# Mutating a minibinder against a Streptomyces serine protease

The target is a serine protease from Streptomyces.

Target sequence: MLAAAALLTCAAPAHAAPRPTGPDNWLYLTVGPGETPSVTAQGTLLLCDPPQGHRRAADACAELEAADGRIAGIPPKDVFCTMVHAPVTVQARGVWRGRPVAYTETFPNACVMAARTGSVFTADEP

Starting binder: HEYKIIVKDDEDEDIKEVVKDVKEILEEDPDYVYAVIIKIKSPNNFSFPLKDAEDIFDKIDEGYTVAPYGPYEVNGKYYRVFLFREKEQ

The two are predicted to dock like this:
Amino acid sequence: MLAAAALLTCAAPAHAAPRPTGPDNWLYLTVGPGETPSVTAQGTLLLCDPPQGHRRAADACAELEAADGRIAGIPPKDVFCTMVHAPVTVQARGVWRGRPVAYTETFPNACVMAARTGSVFTADEP
Amino acid sequence: HEYKIIVKDDEDEDIKEVVKDVKEILEEDPDYVYAVIIKIKSPNNFSFPLKDAEDIFDKIDEGYTVAPYGPYEVNGKYYRVFLFREKEQ
Repeated sequence: MLAAAALLTCAAPAHAAPRPTGPDNWLYLTVGPGETPSVTAQGTLLLCDPPQGHRRAADACAELEAADGRIAGIPPKDVFCTMVHAPVTVQARGVWRGRPVAYTETFPNACVMAARTGSVFTADEP
Repeated sequence: HEYKIIVKDDEDEDIKEVVKDVKEILEEDPDYVYAVIIKIKSPNNFSFPLKDAEDIFDKIDEGYTVAPYGPYEVNGKYYRVFLFREKEQ
């Protein structure tokens, strides 16, 4: 009576940890004052698929997706920024669809940073 | 098989529970040869110091495939684990 091959598919892991294979979409992001990356910076891990870990994760992941993971390719926003000189340096390190990402840029102030990079570097804002 | 677990706070008793789980993962899957355990700010805010991220970047630069895992919660503390395997066997 039991000619079914269903017994050959017993593979439900009872307590299995996930086994990730292949590249993820994630970036470790820092923002710090000044014209060089800070060695004492506090950074934030942004995951995509699904968006997590970042206060604006959904928006940041969407912006990165549209730019194929290239932060420099995010379209600048048309906003007015004051000419305050308060430089900030940002850094992103991680992987996007198997491609290593390494991005560093200094902006004259946080307003220009936000206009140029969208939501990506706003992880720790209240 | 051989593996290494890097822990960023050796004085943290709660991190030892995470180390125990990570050891079990590494024992079950010989493709993973390194793990880095990092304390994060909250379950929805994966913030930690840059100096703690440097081991992750070093392994990426060496060609390891890295996968984030977790988060873990132990007594109100939160942790993220990164598992590393070589890109090609």

All structures here are predicted, and the binding outcomes are computed from them rather than measured.

## Asp29 to Glu, Phe48 to His, Ile60 to Val

For predicted binding, these three mutations together are detrimental. His48 keeps its backbone hydrogen bonds but trades packing on target Tyr28 for Leu45. Val60 leaves target Trp26 for Val95 and Pro100, the pose shifts, and position 29 still has no stable partner. Poorer coverage of the two target aromatics is a plausible cause. The starting binder remains the current lead.

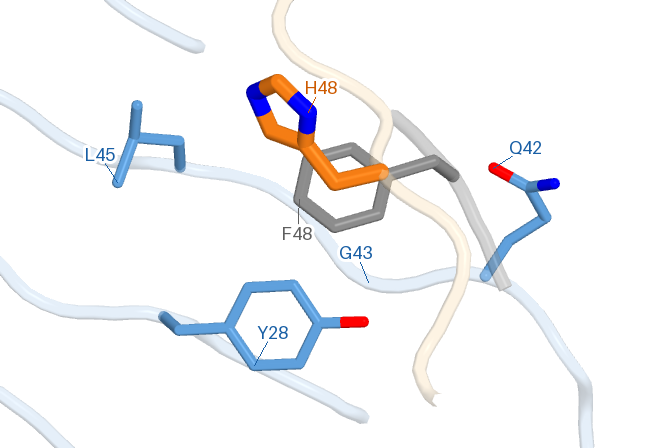
Phe48 to His beside target Tyr28, Gly43 and Leu45, with the old side chain gray, the new one orange and target residues blue. Here and below, any dashes link polar atoms that lie close in one sampled model; the text goes by what most predictions agree on, which may be fewer bonds.

## Leu50 to Phe, Ile60 to Trp

This mutant's predicted affinity is flagged as flat. Trp60 spreads from target Trp26 onto Asp24 and Val95, while Phe50 stays against target Tyr28. The binder repositions, losing a backbone bond to target Ala41 and Asp61's salt bridge to target Arg93, which may offset the added packing.

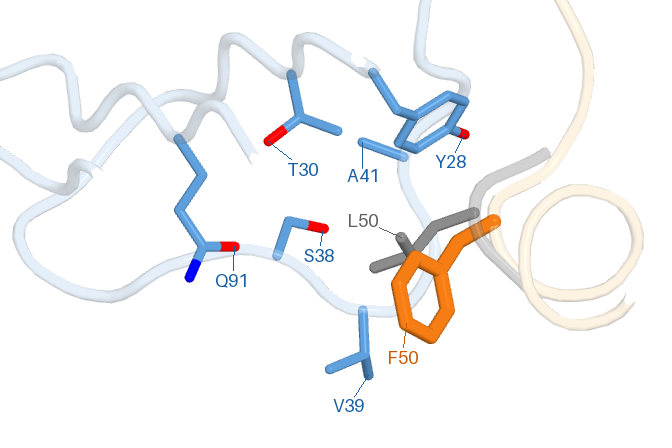
Leu50 to Phe near target Tyr28, Thr30 and Ala41.

## Ala67 to Leu

The modelled grip of this mutant tightens. From its strand, alanine reaches only target Pro20, whereas leucine also covers Thr21 and Gly22. The longer nonpolar side chain probably fills space along this target loop. The mutant becomes the current lead.

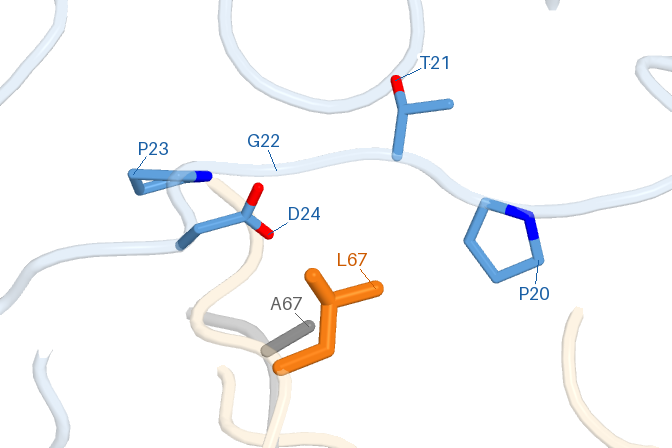
Ala67 to Leu along the target stretch from Pro20 to Asp24.

## Leu50 to Lys, Arg80 to Met

Under these mutations, predicted affinity moves upward. Lys50 retains target Tyr28, adds packing on Thr30, and hydrogen-bonds to target Gln91 and the Ser38 backbone. Its hydrocarbon stem and polar tip seem to suit this mixed surface. Nonpolar Met80 rests on target Leu45, which arginine only grazes. Either change could be responsible, and both carry forward.

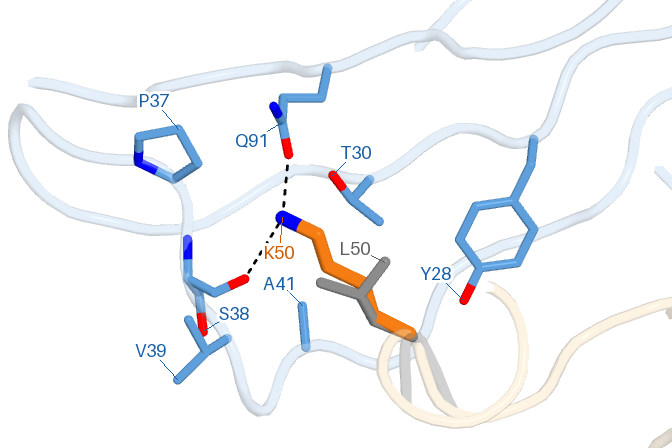
Leu50 to Lys among target Tyr28, Thr30, Ser38 and Gln91.

## Glu28 to Tyr, Val66 to Ile

Computed binding, given this pair, stays level. Binder position 28 makes no lasting contact as either residue. Ile66 lies against target Trp26 as valine does and adds a backbone hydrogen bond to it, without evident benefit. Neither mutation is kept.

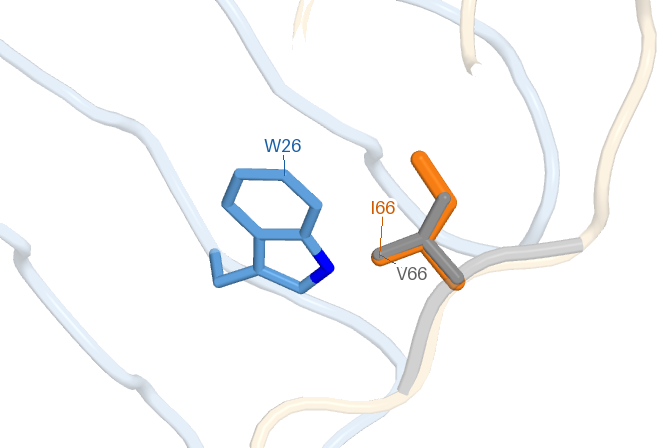
Val66 to Ile beside target Trp26.

## Ile60 to Met

For predicted binding, Ile60 to Met is neutral. This helix position keeps target Trp26 and Gly94 while giving up Pro100, so a flexible hydrophobe appears to be an adequate substitute. The current lead is unchanged.

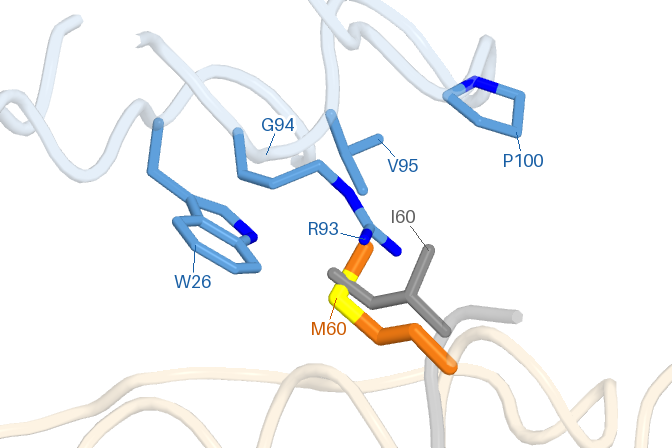
Ile60 to Met near target Trp26, Gly94 and Pro100.

## Asp31 to Val

The predicted affinity flag for Asp31 to Val reads flat. The loop aspartate only brushes target Arg19, and valine has no persistent contact, so there is apparently little to lose. Asp31 stays.

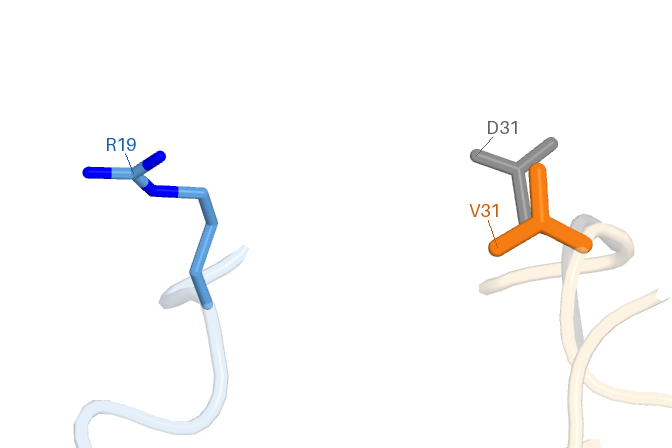
Asp31 to Val with target Arg19.

## Asp31 to Gln, Val66 to Trp

This mutant's grip is predicted to loosen. Gln31 has no regular partner. Trp66 reaches target Pro23 as well as Trp26, but the binder moves: Phe46 leaves target Leu45, and hydrogen bonds to target Thr44 and Ser38 disappear. Since isoleucine is tolerated at 66, tryptophan's bulk is the likelier cause.

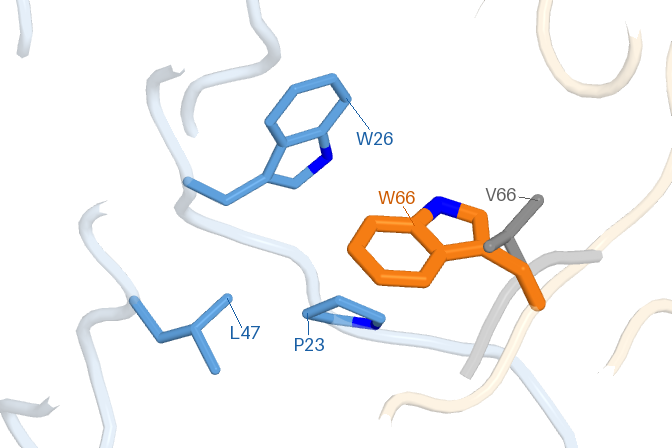
Val66 to Trp near target Pro23, Trp26 and Leu47, with the old binder overlaid on the new pose.

## Phe46 to Leu, Pro49 to His

Under this pair, computed affinity moves downward. Leu46 keeps all of phenylalanine's partners, so the contacts do not reveal any cost there. His49 loses proline's packing on target Gln42 and its backbone bond to target Tyr28. Those losses or the smaller side chain at 46 could matter, but the mutant does not separate them.

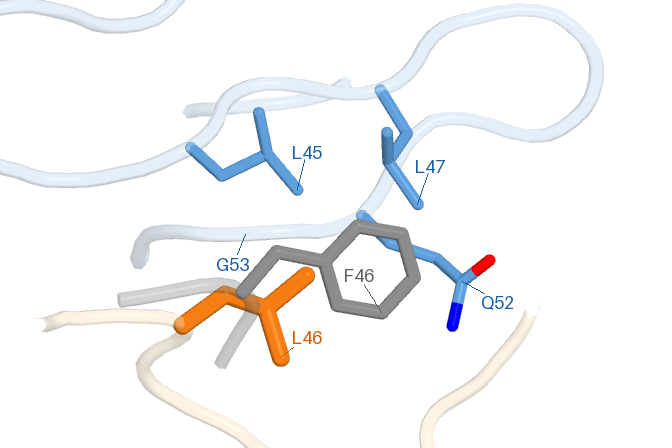
Phe46 to Leu among target Leu45, Leu47, Gln52 and Gly53.

## Lys50 to Gly, Met80 to Leu

Predicted binding drops with these mutations. Gly50 preserves the backbone bonds to target Tyr28 and Ala41 but has no side chain to pack or to reach target Ser38 and Gln91. Leu80 scarcely meets target Leu45, and the pose changes. Both positions may contribute.

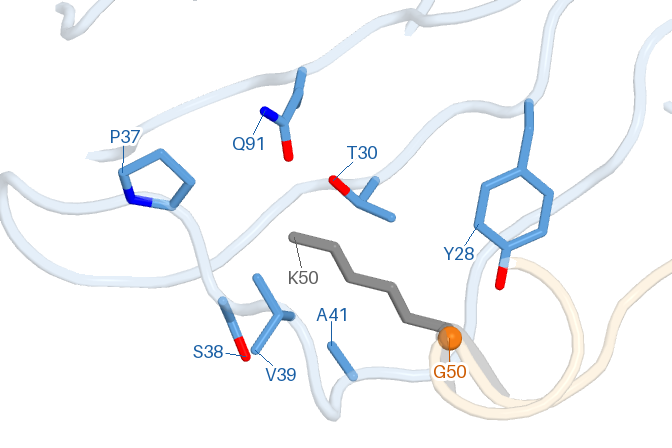
Lys50 to Gly near target Tyr28, Ser38, Ala41 and Gln91.

## Asn44 to Thr, Phe46 to Thr

For modelled binding, these loop mutations are detrimental. Binder position 44 remains peripheral. Thr46 hydrogen-bonds to target Thr44 but no longer covers target Leu47 or Gln52, and binder Ser47 loses its own bond to that target threonine. A small polar group seems a poor replacement for the broad ring.

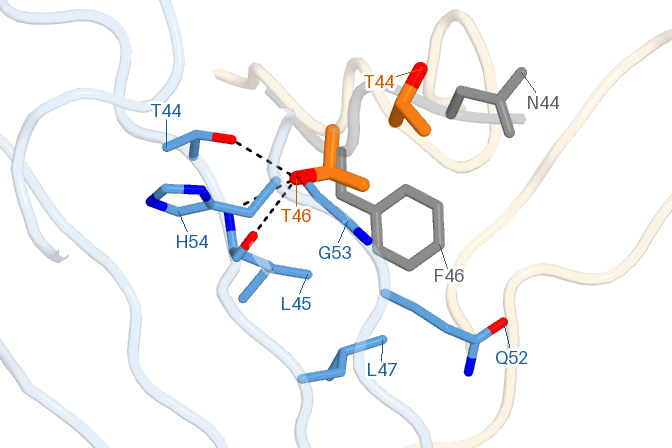
Phe46 to Thr and Asn44 to Thr beside target Thr44, Leu47, Gln52 and Gly53.

## Asp10 to Lys, Lys50 to Glu

This mutant's predicted affinity is flagged as down. Position 10 has no stable contact either way. Glu50 still lies on target Tyr28 but loses Thr30, Ser38 and Gln91 as the pose shifts. Unlike lysine, a carboxylate cannot donate a hydrogen bond to a backbone carbonyl, which likely contributes.

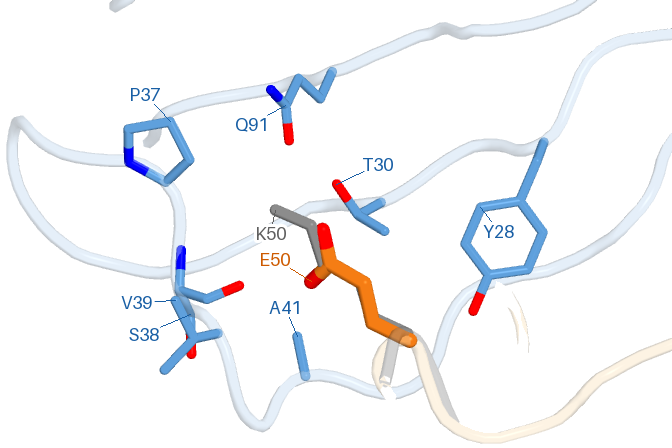
Lys50 to Glu near target Tyr28, Thr30, Ser38 and Gln91.

## Pro49 to Leu, Asp61 to Trp

The modelled grip of this mutant neither tightens nor loosens. Leu49 makes only glancing contact, and Trp61 exchanges the salt bridge with target Arg93 for packing on Pro100. Binder Glu54 pairs with that arginine instead, possibly compensating. Neither original residue appears indispensable, though the current lead retains both.

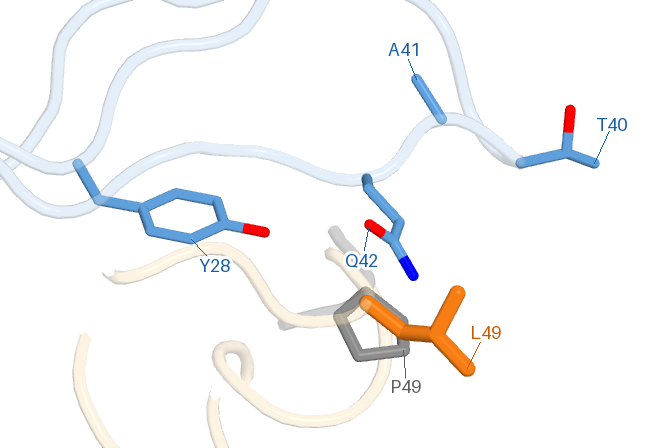
Pro49 to Leu beside target Tyr28, Ala41 and Gln42.

## Asn45 to Thr, Ser47 to His

Under these mutations, expected affinity does not move. Binder position 45 stays at the margin. His47 preserves the hydrogen bond to target Thr44 and packs against it and target Gln42, while binder Pro49 lets go of that glutamine. The exchange looks even and is not adopted.

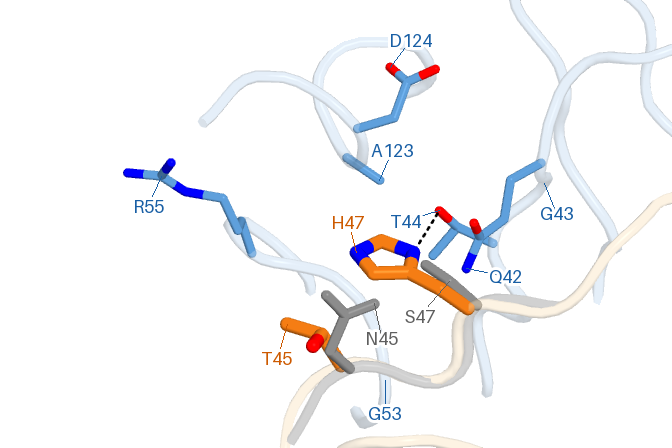
Ser47 to His and Asn45 to Thr near target Gln42, Thr44, Gly53 and Arg55.

## Tyr32 to Phe, Lys50 to Gly

Computed binding, given this pair, drops. Phe32 settles onto target Pro20, but Gly50 again forfeits side-chain contacts with target Tyr28, Thr30, Ser38 and Gln91. With Met80 intact this time, the result points more strongly to the missing lysine.

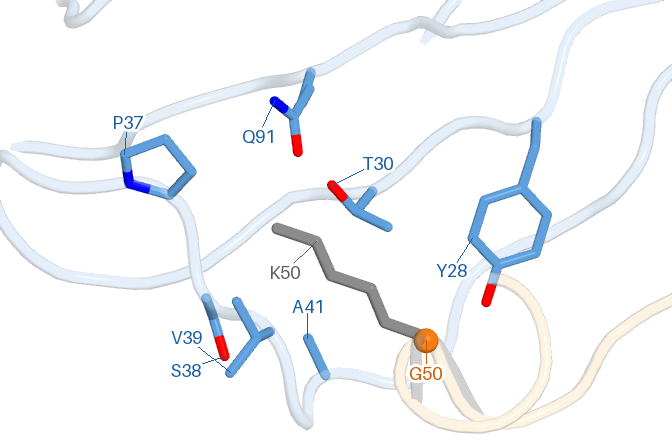
Lys50 to Gly with target Tyr28, Thr30, Ser38 and Gln91.

## Phe57 to Gln, Ile60 to Val, Asp61 to Gln

These helix mutations are predicted to be detrimental to binding. Gln57 loses the ring's packing against target Tyr28 and Arg93, Val60 retains only target Trp26, and uncharged Gln61 cannot form the salt bridge. Thinner contact along the whole helix face probably explains the result.

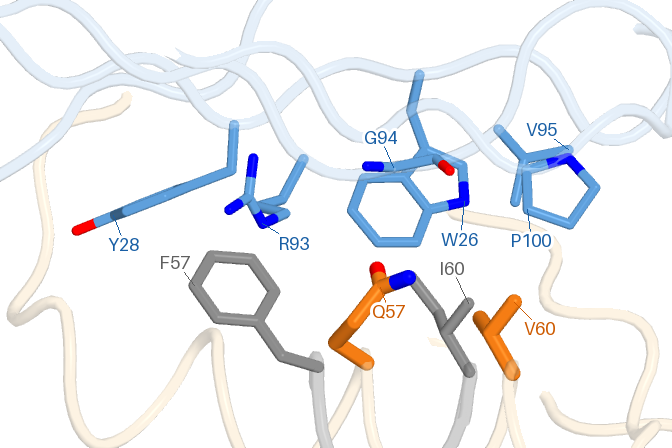
Ile60 to Val and Phe57 to Gln near target Trp26, Tyr28 and Arg93.

## Asp29 to Asn, Asn45 to Asp, Ile60 to Met

The predicted affinity flag for this mutant reads up. In the current lead, Asp29 forms a salt bridge with target Arg19. Asn29 instead hydrogen-bonds to the target Pro18 backbone and lies against target Pro20, joined there by binder Ile25, Tyr32 and Leu67. Asp45 remains marginal, and Met60 holds target Trp26 and Gly94. Because Met60 alone is neutral, the rearrangement around Asn29 is the likeliest explanation, though it is not isolated. All three mutations carry forward.

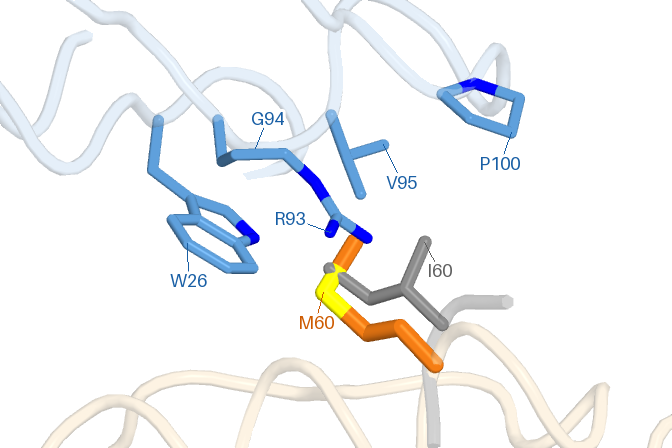
Ile60 to Met beside target Trp26, Gly94 and Pro100.

## The final design

The last mutant is the best overall, with predicted binding far better than the starting binder's. It carries Asp29 to Asn, Asn45 to Asp, Leu50 to Lys, Ile60 to Met, Ala67 to Leu and Arg80 to Met, and its interface is modelled with confidence.

Final sequence: HEYKIIVKDDEDEDIKEVVKDVKEILEENPDYVYAVIIKIKSPNDFSFPKKDAEDIFDKMDEGYTVLPYGPYEVNGKYYMVFLFREKEQ

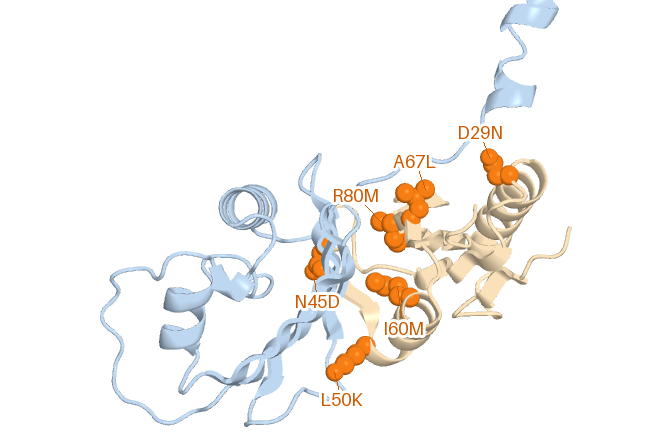
The final complex, with the target pale blue, the binder pale orange and side chains that differ from the start as orange spheres.

## What this target wants from a binder

The predictions favor a binder whose residues 46 to 50 make backbone hydrogen bonds with target Ala41, Gly43, Leu45 and Gly53. Along that stretch they favor phenylalanine at 46 and 48, a hydrogen-bonding side chain at 47, and lysine at 50 to cross target Tyr28 and reach Ser38 and Gln91.

Around it, they favor nonpolar cover: Phe57 on target Tyr28 and Arg93, isoleucine or methionine at 60 and valine or isoleucine at 66 on target Trp26, and Met80 on target Leu45. The target loop around Pro20 is best served by Leu67, the only gain traced to a single mutation, and probably by Asn29.

The predictions disfavor mutants with glycine or glutamate at 50, smaller residues at 46, polar replacements at 48 or 57, valine at 60, or tryptophan at 66. Each of these comes with other mutations, so its individual cost is an inference.